Shaping a nanobody against a DUF6527 family protein

How do you grip a surface that mixes grease with charge? The site on this target, a DUF6527 family protein from Gammaproteobacteria, sets nonpolar side chains among acidic ones, on strands bordered by loops. A binder has to cover the oily parts without stranding charged or polar groups that water would otherwise satisfy. Ours is a 126-residue nanobody, and each mutant is built on the running best and compared with it. All the structures and binding outcomes here are computer predictions, not measurements.

The target sequence: MIWLARIWAAIRKVVSRWFETELRTYRVEGDTLPKYIHSNHLIHLVDDGESWSAAFMCPCGCGDVLEVALIKNARQSWTLSVDAENRPTLHPSIWRTTGCRSHFWIRKGHIHWCGKTG

The starting nanobody: QVQLQESGGGLVQAGGSLTLSCAVSGLTYLTNAVGWFRQAPGKEREFVAAINWLLDSTYYTDSVKGRFTISRDNAKNTVFLQMNSLKPEDTAVYYCAAGRILKPPKYPLEEKYTYWGQGTQVTVSS

Co-folded model of the target and the binder:
Amino acid sequence: MIWLARIWAAIRKVVSRWFETELRTYRVEGDTLPKYIHSNHLIHLVDDGESWSAAFMCPCGCGDVLEVALIKNARQSWTLSVDAENRPTLHPSIWRTTGCRSHFWIRKGHIHWCGKTG
Amino acid sequence: QVQLQESGGGLVQAGGSLTLSCAVSGLTYLTNAVGWFRQAPGKEREFVAAINWLLDSTYYTDSVKGRFTISRDNAKNTVFLQMNSLKPEDTAVYYCAAGRILKPPKYPLEEKYTYWGQGTQVTVSS
């Protein structure tokens, strides 16, 4: 019984990695976002060499596109860094106050959920 | 696809108050701001106030600062314009509009507002 539960936990962990969102950064020039955003992309919106926003599909599966300000004159702004493999890191966390109310970090393209197991 | 409908216009005495509502439907992530504009007869349409939920900021033209307040209902996609201490020169058709605004507010140009309501008349009697 106990060793079967450990095996099932290991299987679930492997299967969940098959469906994990792993984000890659896709740079878009201009002041507007694409009408379609791939679920594995974080859009880095840049205009005149200035980072404006980052946009991506909410990782909870609700279907919403989230956008956070990168421009420093916003009341709340984020910092985006991109590694050599184009994997994004956003700081600080994303905490939705409406909709699905998800709370998570994006680190090296992976979603790290906050405050609970989701 | 985005649709806007103004309401709350009417006749009010100078010094009075009025609340305008803008019901917004069909919003997508491509829209991050709602603005109020007004047009008096024989004049160009002018910016009044805007709310931007990406930048979490509000903006007002100088002639309405301290008298008008723009706000947004988080749950219902409704934007309000509370107009206090109304003056006869506030008489106009008021339009709400939705757009995408990333630059600082000194350029809240009408061209960045893609979707427009049909307008509501506000008349301030002396």

Residues are numbered sequentially along each chain, with no antibody numbering scheme.

Is Y29->R tolerated without loss of affinity? The binder's Y29, in CDR1, rests against the target's L33, I37 and V65 and hydrogen-bonds to the backbone of P34 and K35. No, predicted affinity drops sharply. The mutant finds no reliable binding pose. Arginine can donate hydrogen bonds, but its charged tip is probably a poor substitute for a ring among three nonpolar side chains.

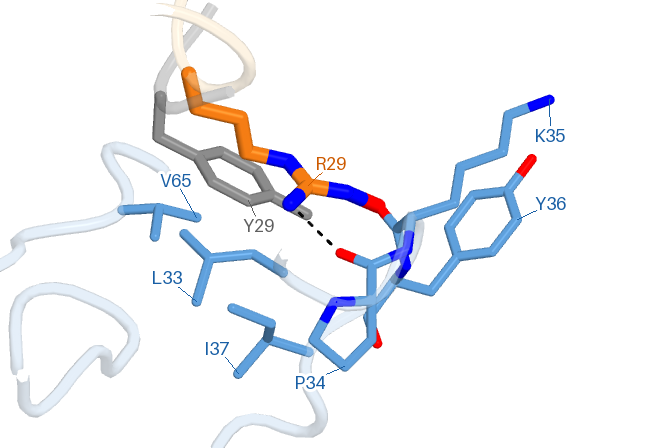
Y29->R beside target residues L33 to I37 and V65, with the old side chain in gray, the new one in orange and the target in blue. In every panel, a dashed line is a polar contact in that particular model; the text follows the consensus of the predictions, so the two can differ.

Is L30->M/R100->G/L102->F harmful or helpful? The binder's L30, in CDR1, touches the target's L33. In CDR3, R100 forms a salt bridge with E67, hydrogen-bonds to the D31 backbone and lies against T32 and L33, while L102 contacts D31 and W52. Very harmful, the prediction says. The nanobody settles into a different pose, where M30 and G100 only graze E67 and F102 hardly reaches W52. Losing the arginine is a plausible cause, but three simultaneous replacements leave the blame unassigned.

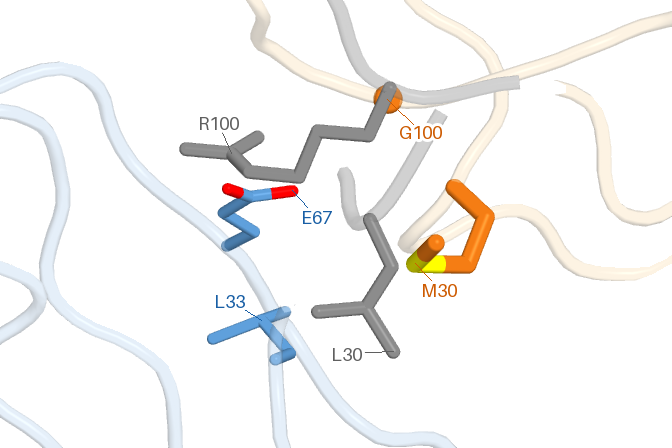
R100->G and L30->M near target L33 and E67, with the old binder laid onto the new pose.

Does R100->F alone enhance affinity, reduce it or leave it unchanged? This takes away the binder arginine that links the target's D31 loop to E67 on a strand. It greatly reduces predicted affinity, and no convincing complex emerges. Phenylalanine offers bulk that might cover L33, but it can neither pair with a carboxylate nor donate a hydrogen bond. The position seems to need those polar abilities.

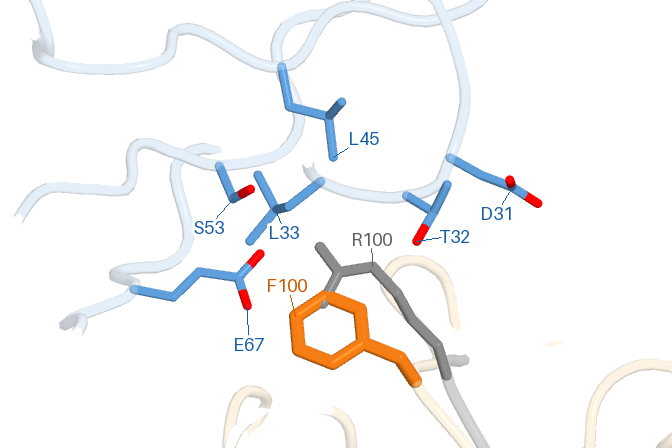
R100->F laid onto the earlier design's pose, with target residues including D31, T32, L33 and E67.

Is Y29->F a neutral change as far as binding goes? The binder keeps the ring that meets the target's L33, I37 and V65, and gives up only a hydroxyl. No, it is predicted to be severely detrimental. The model cannot place this mutant with any confidence. The likely explanation is that the hydroxyl supplies the hydrogen bonding to the P34 and K35 backbone, pinning the ring in place.

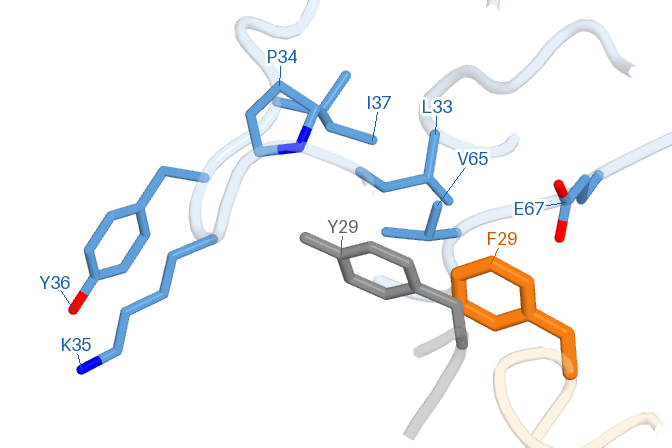
Y29->F beside target residues L33 to I37, V65 and E67.

Can the binder take K103->T without losing affinity? Its K103, in CDR3, makes a salt bridge with the target's D47 and leans on W52. No, some predicted affinity is lost. T103 still touches W52, and the binder's L27 and Y29 pick up contacts with the target's K35, but the salt bridge is gone. A short, uncharged side chain presumably has too little to offer this acidic edge.

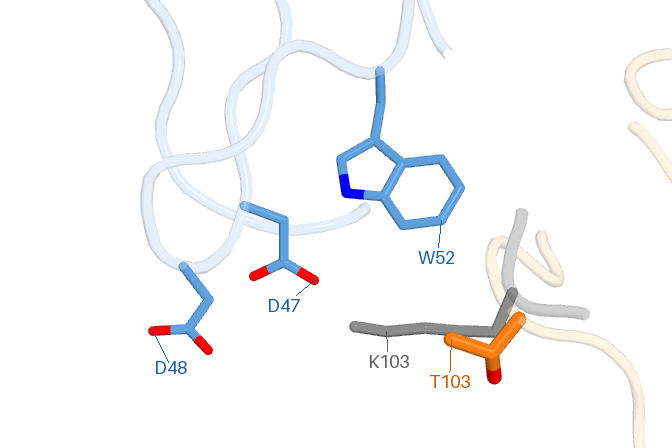
K103->T with target D47, D48 and W52.

Does L54->R help or harm? The binder's L54, in CDR2, lies across the target's strand residues E67, V68 and A69. It harms predicted binding badly. No dependable pose remains. A nearby glutamate makes arginine look tempting, but E67 already pairs with the binder's R100, and the valine and alanine probably favor a nonpolar neighbor.

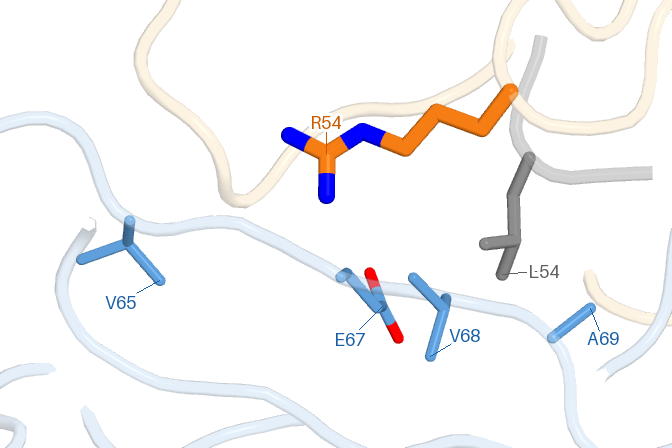
L54->R laid onto the earlier design's pose, with target V65, E67, V68 and A69.

Where does Y29->L fall: affinity-enhancing, affinity-reducing or neutral? Again the residue replaced is the binder tyrosine that covers the target's L33, I37 and V65 and bonds to the neighboring loop backbone. It is strongly affinity-reducing in the model, which yields no trustworthy pose. Like phenylalanine, leucine has no side-chain group for hydrogen bonding, adding to the suspicion that nonpolar contact is not enough here.

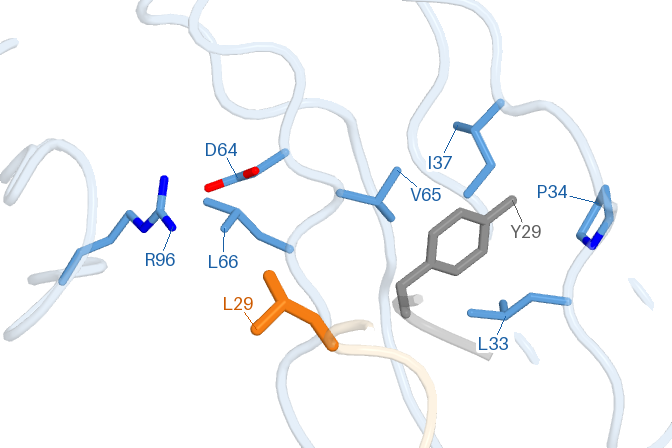
Y29->L among target residues including L33, P34, I37 and V65.

Is L30->N neutral for binding? The binder's L30 has just one partner, the target's L33. No, it is predicted to be beneficial. N30 stays against L33 and adds a hydrogen bond to that residue's backbone. Trading leucine for a polar side chain may seem odd next to another leucine, but loops expose backbone groups, and the amide appears to make use of one. This mutant becomes the running best, and N30 is carried forward.

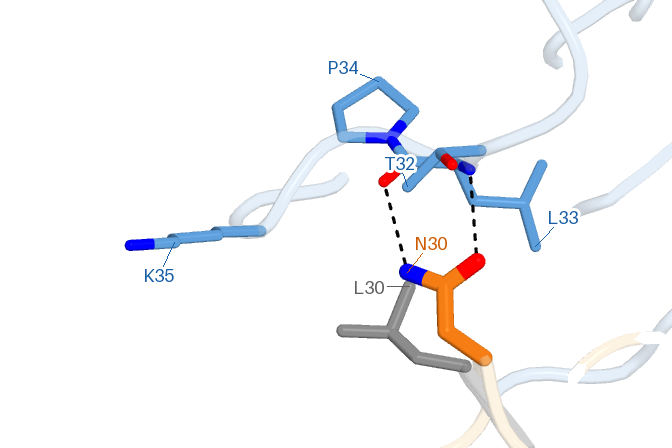
L30->N beside target T32, L33, P34 and K35.

With N30 in place, is Y29->Q tolerated? In the running best, the binder's Y29 touches the target's L33, P34, I37 and V65 and keeps its hydrogen bonds to the P34 and K35 backbone. No, the computed loss of affinity is large. Q29 preserves both hydrogen bonds, and N30 gains a contact with the target's T32, but the packing at position 29 shrinks to V65 alone. Hydrogen bonding without the ring's broad surface seems to be insufficient too.

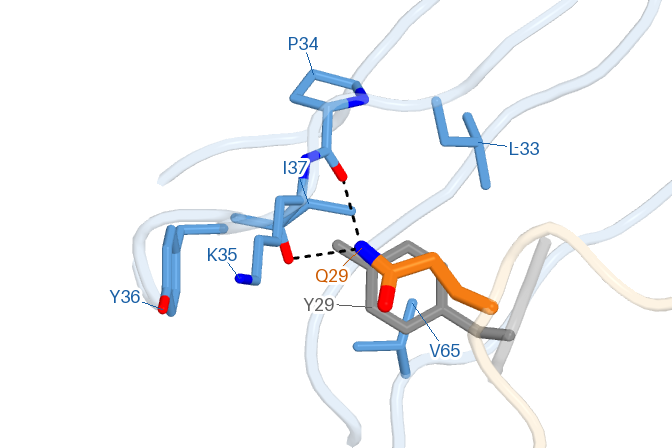
Y29->Q beside target residues L33 to I37 and V65.

Is Y29->L harmful or helpful on this new background? It removes the same tyrosine, with its nonpolar contacts and backbone bonds, but now the binder has N30 next door. Harmful, apparently, though the predicted setback is milder than on the starting design. This time there is a pose: L29 sits against the target's L33, I37 and V65, and N30 again touches T32, but the bonds to P34 and K35 are missing. Leucine keeps most of the packing and glutamine the hydrogen bonds, which suggests that tyrosine is favored for providing both.

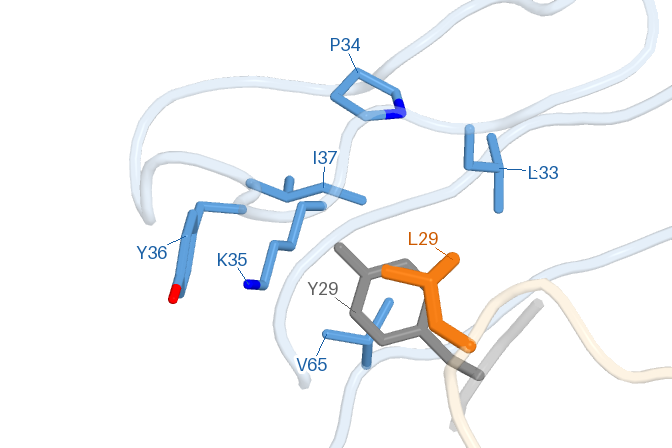
Y29->L in the N30 binder, beside target residues L33 to I37 and V65.

Would L54->W raise affinity, lower it or make no difference? It puts the largest aromatic side chain where the binder's leucine meets the target's E67, V68 and A69. It lowers predicted affinity steeply. The mutant has no credible pose. Tryptophan is largely nonpolar, so the trouble may be size or shape, with two fused rings fitting awkwardly against the strand.

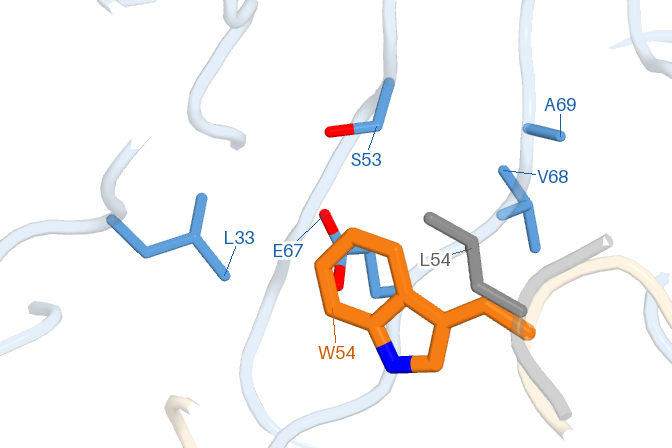
L54->W laid onto the earlier design's pose, with target L33, S53, E67, V68 and A69.

Does L54->K leave binding unchanged? Here a slim, flexible, positively charged chain takes over from the binder leucine on that same stretch of target, E67 to A69. No, it is expected to be highly detrimental. Once more the model fails to settle on a complex. Together with arginine, this suggests that a positive charge cannot repay the nonpolar cover lost at this spot.

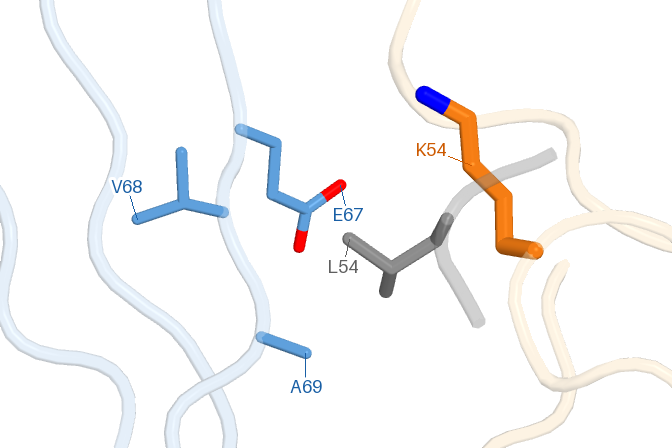
L54->K with target E67, V68 and A69.

Is P105->S tolerated without a cost in affinity? The binder's P105 lies in CDR3 and makes no lasting contact with the target. Yes, and predicted affinity even improves. S105 has no lasting contact either, so the contacts do not explain the gain. Removing proline's backbone constraint may let the loop sit more comfortably, but that is a guess. S105 joins N30 in the running best.

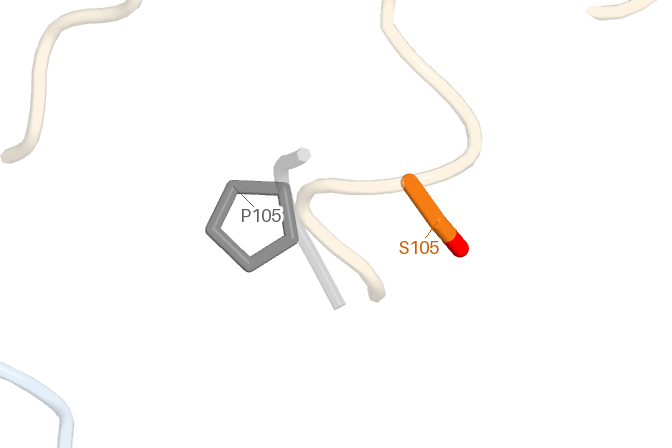
P105->S with the old binder laid onto the new pose and no target residue close enough to draw.

Is L54->F/K103->R/K106->G a help or a hindrance? In the running best, the binder's L54 still covers the target's E67, V68 and A69, K103 touches W52 and now pairs with D48, and K106, also in CDR3, has no stable partner. A help, according to the prediction. F54 keeps leucine's contacts and extends to W52. R103 lies against D47, hydrogen-bonds to its backbone and forms salt bridges with D47 and E50, while G106 stays out of steady contact. Elsewhere, the binder's L102 gains a backbone hydrogen bond to W52, and its L55 loses one to R75.

A single ring may fit where tryptophan's two do not, and arginine's broad tip can engage more partners than lysine's. None of these replacements is tested alone, however, so the credit belongs to the set. All three enter the running best.

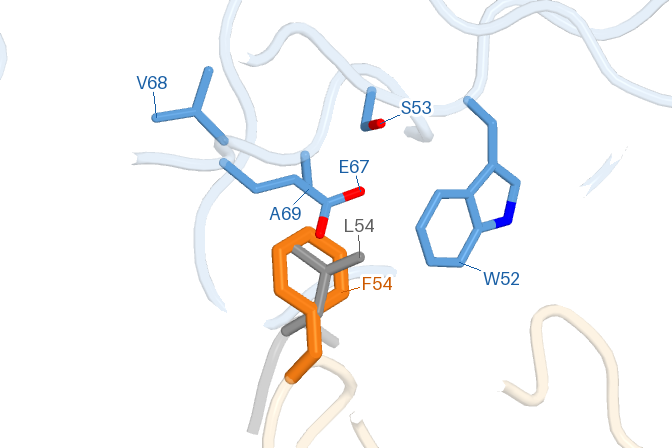
L54->F with target W52, S53, E67, V68 and A69.

Is R100->S/I101->L/K112->S affinity-enhancing, affinity-reducing or neutral? All three sit in the binder's CDR3: R100 holds the target's E67, L33 and D31 backbone, I101 just brushes W52, and K112 forms a salt bridge with D31. Affinity-reducing, and heavily so in the prediction. No well-defined pose survives. Removing two positive charges that face acidic residues is the likely reason and agrees with the R100->F result, though the separate effects cannot be untangled.

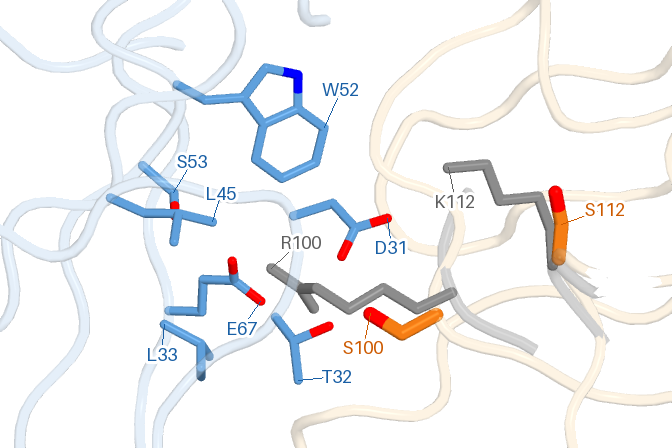
R100->S and K112->S laid onto the earlier design's pose, with target residues including D31, L33, W52 and E67.

The best design overall therefore carries L30->N/L54->F/K103->R/P105->S/K106->G. It is predicted to bind far better than the starting nanobody, with a confidently modelled interface.

Its sequence: QVQLQESGGGLVQAGGSLTLSCAVSGLTYNTNAVGWFRQAPGKEREFVAAINWFLDSTYYTDSVKGRFTISRDNAKNTVFLQMNSLKPEDTAVYYCAAGRILRPSGYPLEEKYTYWGQGTQVTVSS

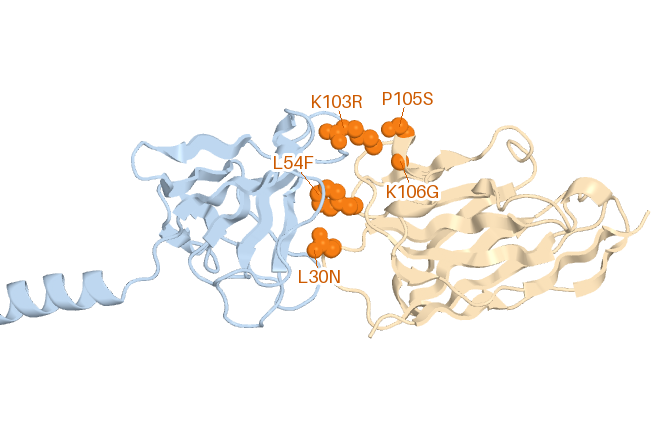
The final complex, with the target in pale blue, the binder in pale orange and the side chains that differ from the start as orange spheres.

So what does this target want? The predictions favor a binder that pairs nonpolar packing with well-placed polar groups. In CDR1, that means tyrosine at 29, covering the target's L33, I37 and V65 while bonding to the loop backbone, and asparagine at 30 for the L33 backbone. In CDR2, it means a medium-sized nonpolar residue at 54, leucine or phenylalanine, against E67 to A69. The binder's L55 and L102 flank the target's W52, and its D56 pairs with R75, though none of these is tested alone.

In CDR3, the predictions favor positive charges facing the target's acids: arginine at 100 for E67, a basic residue at 103 for the D47 region and, less certainly, lysine at 112 for D31. Serine is preferred to proline at 105, away from direct contact. The changes to avoid are giving up either the ring or the hydroxyl at 29, putting a positive charge or tryptophan at 54, and stripping the charge from 100 or 103.